# Side-chain changes in a minibinder against an Aquisalimonas TIGR02444 family protein

The starting design is a helical minibinder of 66 residues that rests three helices against its target, a TIGR02444 family protein from Aquisalimonas. All structures and binding effects described here are computed, not measured.

Target sequence: MPAIVDSESAWQGMVELYALPGMTEVCLRLQDRYGVSVSTLLTLVWSARAGHGPLTVAAAAAVAPDAERLERDVLRPYRHARNGLRGLARQDEAAADLRRDLLTRELALERFVQQRVVHLLRPDDARDAPGDAGRDCRATVARYLAAIPVQDSPELRADLRQFFLALGDTAPDRAVSEVVGGESVP

Starting binder sequence: MMSFEEMMDIIMDLVDEGVDPDDVVEALRKMLREARKEGNKKLEKEVMILLLMIMKLSQDRDDDDD

Predicted structure:
Amino acid sequence: MPAIVDSESAWQGMVELYALPGMTEVCLRLQDRYGVSVSTLLTLVWSARAGHGPLTVAAAAAVAPDAERLERDVLRPYRHARNGLRGLARQDEAAADLRRDLLTRELALERFVQQRVVHLLRPDDARDAPGDAGRDCRATVARYLAAIPVQDSPELRADLRQFFLALGDTAPDRAVSEVVGGESVP
Amino acid sequence: MMSFEEMMDIIMDLVDEGVDPDDVVEALRKMLREARKEGNKKLEKEVMILLLMIMKLSQDRDDDDD
């Protein structure tokens, strides 16, 4: 059985989740509206789907703040700087070259952040025993969302429905209720 | 045969021109399927990187004040 610490498998798995129909759009909304770290969320989803078991509540409490700090302090300012070159890049070849280089290096930063998440998942006590992969995925998402400052809302539920639909979850409405309600919501 | 940098430039131009990122992603997914069918590992890796770039370019919209 491959170790969860295999960074290449985690990276490829995350990228393939990004490539699922509808996933790009919903991940953008999750990030923009609720502050979700998309690379973190999809890495955690990949781990559960690969049969490694659901992330524990304690591990989610460690992963989520680290991911949020890196997104806030490193990734978001970096993207803002790259985006700031867009206008100049239309009329200045040096600016266009620099913007392309910045985008390429942004992927290296994404990989660095993802590797930190993989590292935090590595200890055996970061995950509960594996069960059904779909249930483990829902539990993992629930525990990650509980560790970030997101509020239940009709908008969040609609976005999460699309997220689980893109993942191929057989009962997306139930997945949403389990993830944000934990115990049922109206 | 188009180089990876040429594909990057095209993708960045399409996003800058306002092409729906979902349409670009769908085209890249078709390329990925063909690369896998043909066993073209180099193209497979390149297309996966391009998928990430589209998502990063789509994410780089600040809450624009306009």
């Amino acid at each position: 059985m491959p170790a969860i610490v295999d960074s290449e498998s985690a990276w490829q798995g995350m990228v393939e989740l990004y490539a699922l129909p509808g996933m790009t759009e919903v991940c953008l909304r999750l990030q923009d509206r609720y502050g979700v770290s998309v690379s973190t969320l999809l890495t955690l989803v990949w781990s559960a789907r690969a049969g490694h078991g659901p992330l524990t509540v304690a591990a989610a409490a460690a992963v989520a703040p680290d991911a949020e700090r890196l997104e806030r302090d490193v990734l978001r300012p970096y993207r803002h700087a790259r985006n700031g070159l867009r206008g100049l890049a239309r009329q200045d070849e040096a600016a266009a070259d620099l913007r392309r280089d910045l985008l390429t290096r942004e992927l290296a930063l994404e990989r660095f952040v993802q590797q930190r998440v993989v590292h935090l998942l590595r200890p055996d006590d970061a995950r509960d025993a594996p069960g059904d992969a779909g249930r483990d995925c829902r539990a993992t998402v629930a525990r990650y969302l509980a560790a970030i400052p997101v509020q239940d809302s009709p908008e969040l539920r609609a976005d999460l429905r699309q997220f689980f639909l893109a993942l191929g979850d057989t009962a997306p409405d139930r997945a949403v209720s389990e993830v944000v309600g934990g115990e049922s919501v109206p | 045969m188009m180089s990876f940098e040429e594909m990057m430039d095209i993708i960045m131009d399409l996003v800058d021109e306002g092409v729906d990122p979902d349409d670009v992603v769908e085209a890249l997914r078709k390329m990925l399927r063909e690369a896998r069918k043909e066993g073209n590992k180099k193209l497979e890796k390149e297309v996966m990187i391009l998928l990430l770039m589209i998502m990063k370019l789509s994410q780089d919209r600040d809450d624009d004040d306009d």

The binder's third helix lays M48, L51, L52 and M53 across a largely nonpolar surface that includes target W11, V15, Y18, A19 and L107. Its first helix pairs D9 and D16 with target arginines, and its second runs past target A19 and T24. Each round alters the best design so far, called the template. Positions of changes always refer to the binder.

## 1. L to F at position 57

Following this change, the binder is predicted to hold the target far less tightly. Leucine, on the third helix, rests on target L103. Phenylalanine also reaches target R99, but binder K56 and Q59 lose their packing on target L107 and Q31, suggesting that the ring displaces its neighbours.

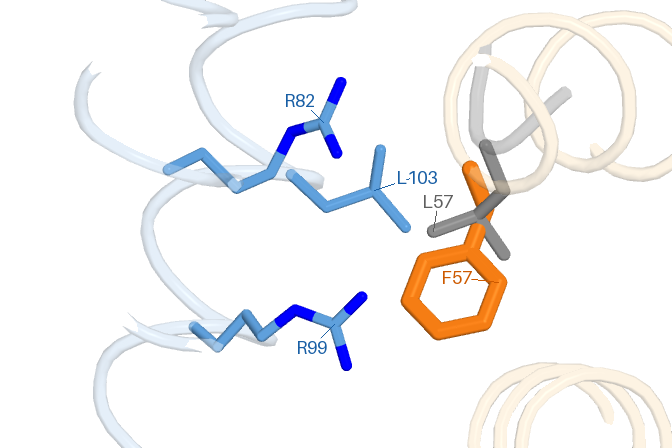
L to F at position 57 near target R82, R99 and L103, with the old side chain gray, the new one orange and target residues blue. In every panel, a dashed line is a polar contact in that particular model; the discussion ignores those that don't recur across predictions.

## 2. M to K at position 48

As far as predicted binding goes, this change is beneficial. Methionine lies against target Q12, V15 and E16, whereas lysine keeps the V15 contact and forms a salt bridge with E16. A hydrocarbon stem with a positive tip probably suits this boundary between nonpolar and acidic surface. The variant becomes the template.

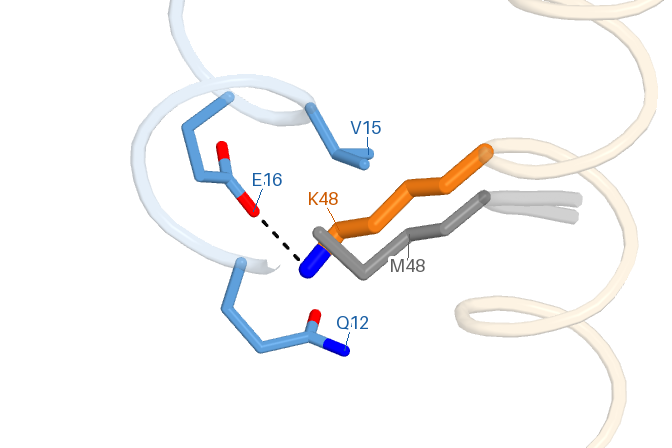
M to K at position 48, with target Q12, V15 and E16.

## 3. L to I at position 52

For this variant, we would expect binding on par with the template's. Both isomers touch target W11, V15, Y18 and L107, so the patch appears to tolerate different branching at the same size. Leucine stays.

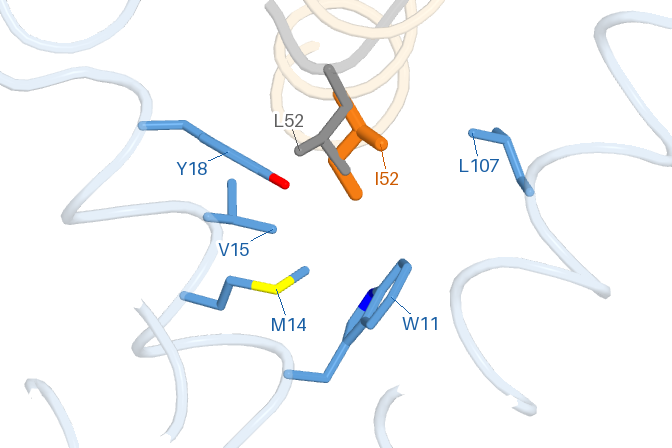
L to I at position 52, among target W11, V15, Y18 and L107.

## 4. L to F at position 51

Versus the template, this variant is predicted to bind about equally well. The ring keeps leucine's contact with target A19 and adds Y18, but losses elsewhere, including that of binder K48 against target V15, may offset the gain. The change is not kept.

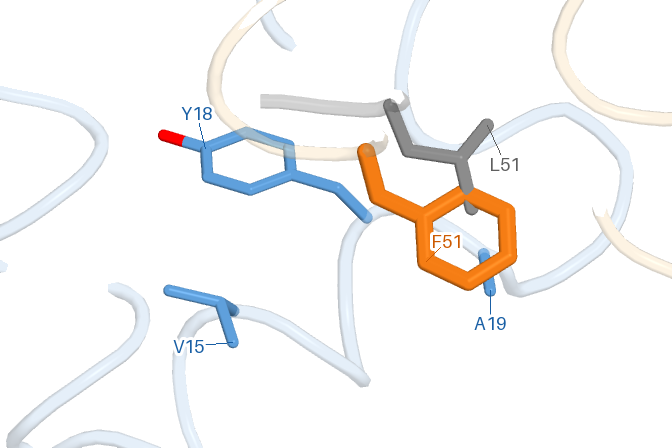
L to F at position 51, beside target V15, Y18 and A19.

## 5. K to R at position 56

Against the template, this variant loses on predicted affinity. Both residues form a salt bridge with target E110 while lying near the positive R79. Arginine, however, gives up the packing against E110 and the backbone hydrogen bond to target R82, so its broader head may fit less well despite the conserved charge.

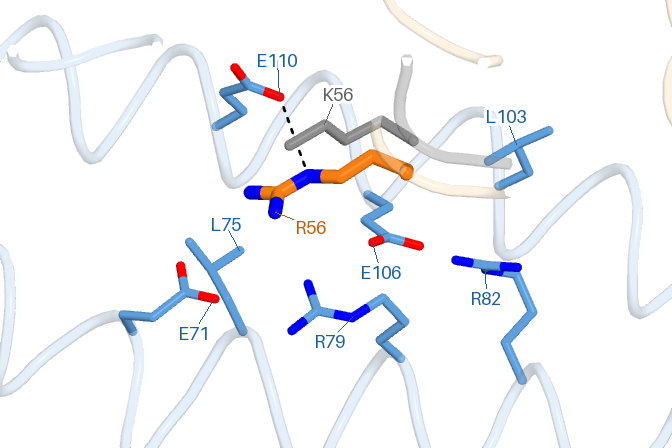
K to R at position 56, with target R79, R82, E106 and E110.

## 6. L to F at position 52 and D to S at position 60

What this pair does to computed binding is weaken it greatly. Phenylalanine leaves target V15 and reaches M14, S39 and E110. In the loop after the third helix, serine trades aspartate's salt bridge with target R79 for a hydrogen bond to R82. The bridge from binder R36 to target E16 also disappears. Crowding and lost charge pairing are both plausible causes, and neither change can be blamed alone.

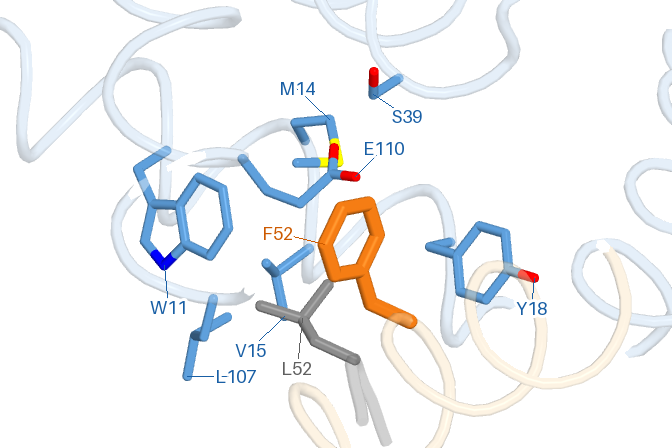
L to F at position 52, among target W11, M14, Y18, S39, L107 and E110.

## 7. L to T at position 52

Following this change, the binder is expected to bind much less tightly. Threonine only grazes target V15, Y18 and L107 and no longer meets W11. It is probably too short and too polar to cover the hydrophobic patch that leucine fills.

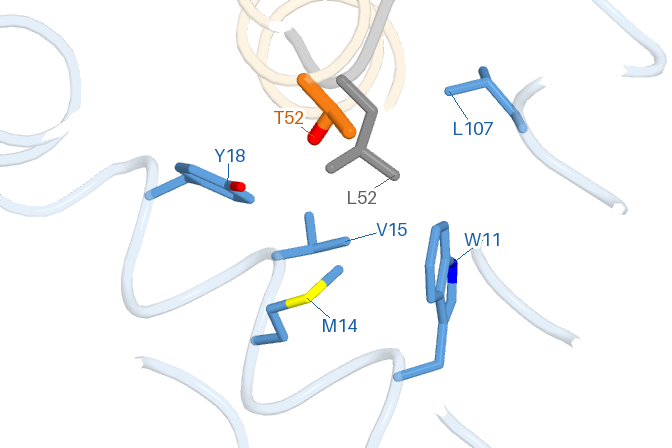
L to T at position 52, with target W11, V15, Y18 and L107.

## 8. R to Q at position 29 and K to Q at position 45

For modelled binding, these changes together are beneficial. On the second helix, Q29 keeps arginine's hydrogen bond to the backbone of target A19 but sheds its packing on A19 and P21. On the third, Q45 brushes target Q12, where lysine had no lasting contact. Binder V25, K48 and L51 gain packing, which may reflect better seating of both helices. Both changes enter the template, their separate contributions unknown.

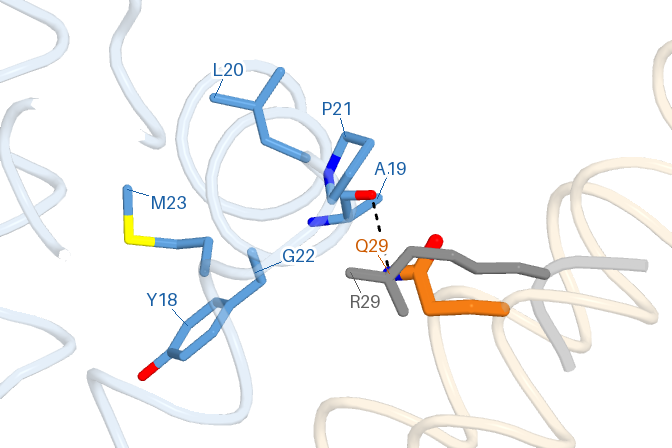
R to Q at position 29, beside target A19, L20 and P21.

## 9. P to A at position 21

For this variant, expected binding is about level with the template's. Either residue, early in the second helix, only skims target L28, so little seems to depend on it. Proline remains.

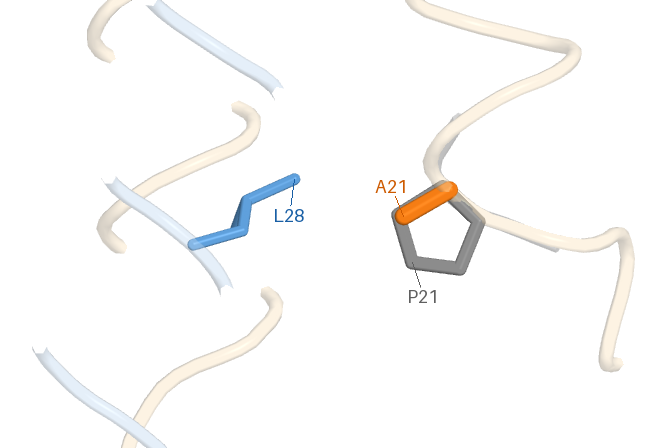
P to A at position 21, near target L28.

## 10. D to Y at position 66

Compared with the template, this variant binds about equally well in the prediction. Neither side chain makes a persistent target contact from the binder's C terminus, which probably explains the indifference. Aspartate is retained.

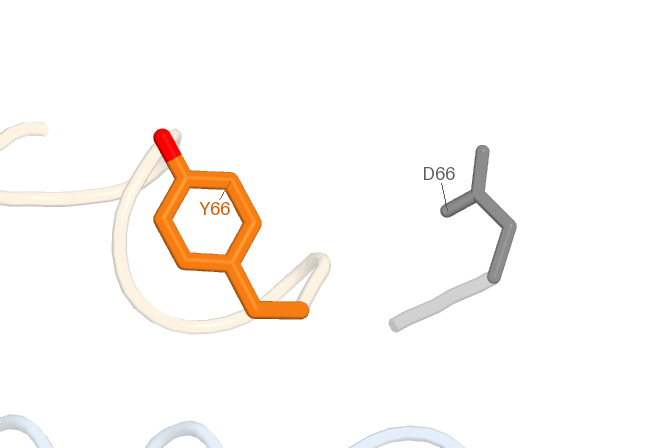
D to Y at position 66, with the old binder laid onto the new pose and no target residue close enough to draw.

## 11. M to G at position 55

Against the template, this variant wins on computed affinity. Methionine touches target Y18, T24, C27, L28 and Q31, while glycine keeps only the backbone hydrogen bond to Q31. These losses do not explain the gain, and glycine usually destabilizes helices. However, binder L51 now meets target Y18 and binder L52 meets target M14, so removing bulk may let the helix settle closer. Glycine is carried forward.

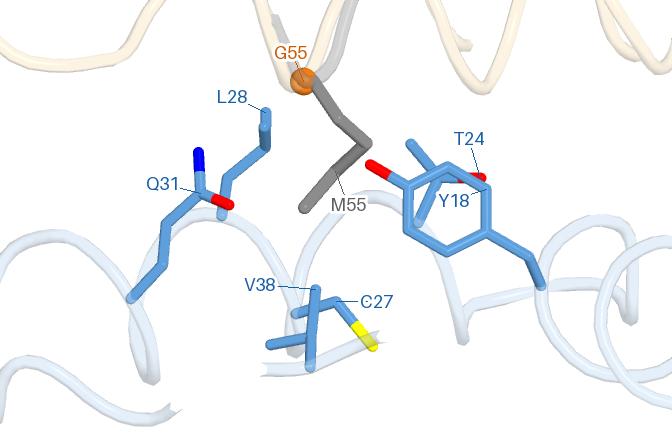
M to G at position 55, with target Y18, T24, C27, L28 and Q31.

## 12. K to M at position 56

What this change does to predicted binding is leave it much as it is. Methionine forfeits the salt bridge with target E110, but escapes the like charge of R79, adds packing on target L103 and L107, and keeps the backbone bond to R82. The effects appear to balance, and lysine stays.

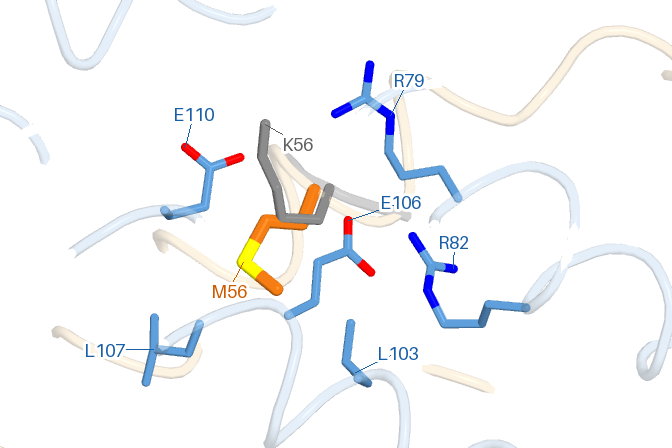
K to M at position 56, among target R79, R82, L103, L107 and E110.

## 13. D to E at position 63

Following this change, the binder is predicted to bind about as tightly as the template. Aspartate has no stable partner, whereas the longer glutamate reaches from the acidic tail to target R76. The new salt bridge may be too exposed to water to add much, and the change is not adopted.

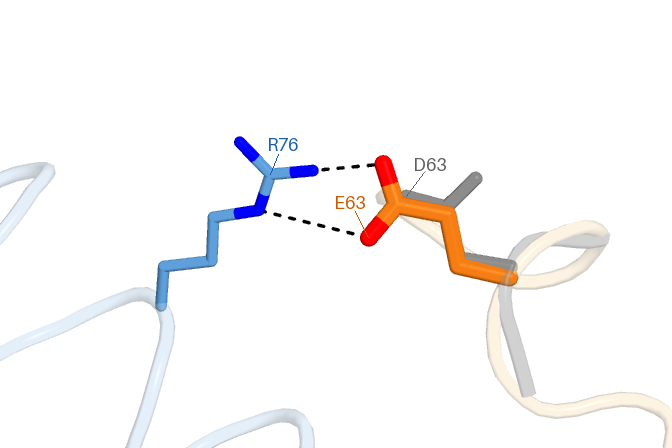
D to E at position 63, with target R76.

## 14. Q to E at position 59

As far as computed binding goes, this change is detrimental. Both residues pack from the loop against target Q31 and R79, and glutamate turns a hydrogen bond with R79 into a salt bridge. It also brings negative charge near target E71, while binder D60 loses its own bridge to R79. The adjacent acids may be competing for one arginine.

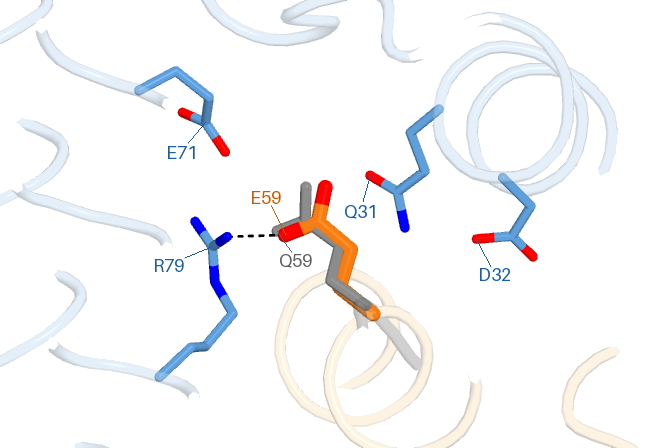
Q to E at position 59, with target Q31, D32, E71 and R79.

## 15. D to W at position 9

For this variant, we would expect weaker binding than the template's. Tryptophan lies against target R100 but cannot replace aspartate's salt bridge to it, and binder E5 and M8 stop packing on that arginine. New packing elsewhere apparently fails to compensate.

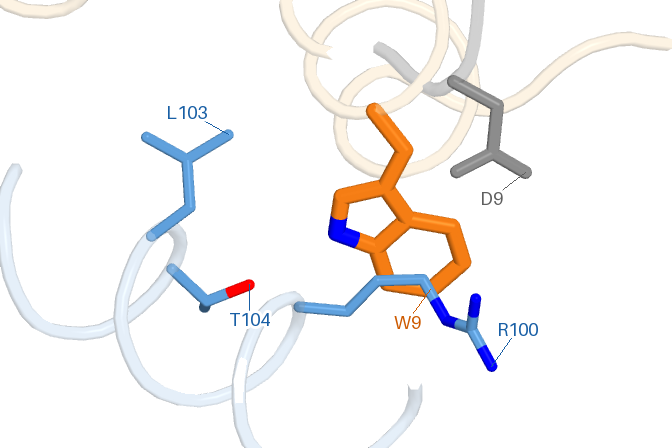
D to W at position 9, near target R100, L103 and T104.

## 16. D to Y at position 60

Versus the template, this variant is modelled to bind worse. Tyrosine leans on target R76 and R79 and hydrogen bonds to the R76 backbone. Although it removes a like charge near target E71, it sacrifices the salt bridge to R79, which seems to matter more.

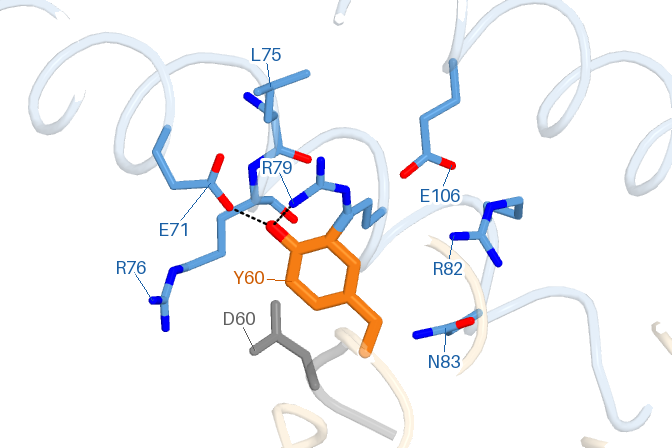
D to Y at position 60, with target E71, R76 and R79.

## 17. D to Y at position 9

Against the template, this variant loses on expected affinity. Tyrosine contacts target R100 and hydrogen bonds to T104, but the salt bridge and the packing of binder E5 and M8 on R100 vanish again. Both aromatic replacements thus point to a preference for a small acid here.

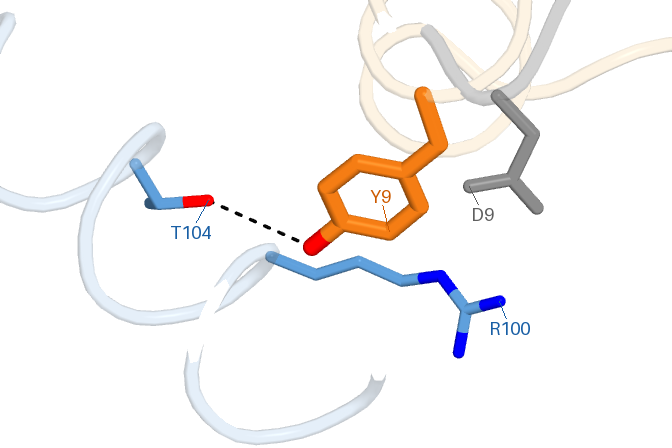
D to Y at position 9, beside target R100 and T104.

## 18. L to Y at position 51

The predicted effect of this change is to weaken binding sharply. Tyrosine keeps contact with target Y18 and A19 but loses T24, and binder G55 loses its backbone bond to target Q31. Since phenylalanine is tolerated in round 4, the hydroxyl may be responsible, although the present template may simply leave less room for a ring.

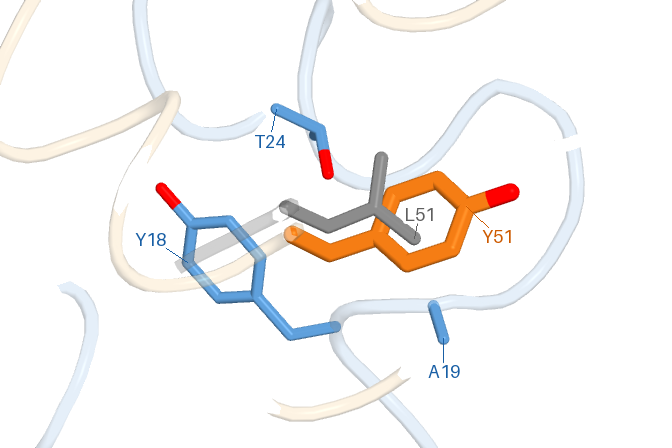
L to Y at position 51, with target Y18, A19 and T24.

## The resulting design

The best design is the template from round 11, which is predicted to bind far better than the start, with a confidently modelled interface. It carries R to Q at position 29, K to Q at position 45, M to K at position 48 and M to G at position 55.

Final binder sequence: MMSFEEMMDIIMDLVDEGVDPDDVVEALQKMLREARKEGNKKLEQEVKILLLMIGKLSQDRDDDDD

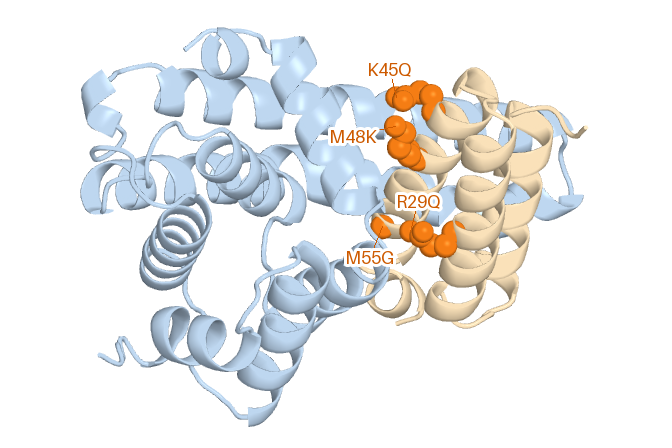
The whole final complex, with the target pale blue, the binder pale orange and side chains that differ from the start as orange spheres.

## What the target wants

The predictions favor a third helix with medium-sized aliphatic residues against the nonpolar surface: leucine or isoleucine at position 52, and leucine at 51 and 57. They strongly disfavor threonine at 52, tyrosine at 51 and phenylalanine at 57. Glycine is preferred to methionine at 55, while 56 accepts lysine or methionine better than arginine.

Around this core, they favor lysine at position 48 facing target E16, aspartate at 9 facing target R100, and aspartate at 60 facing target R79, with neutral glutamine beside it at 59. Glutamines at 29 and 45 are favored as a pair, and the changes tried in the tail offer little. Above all, the predictions argue against trading these aspartates for aromatic rings, or assuming that added contact means tighter binding.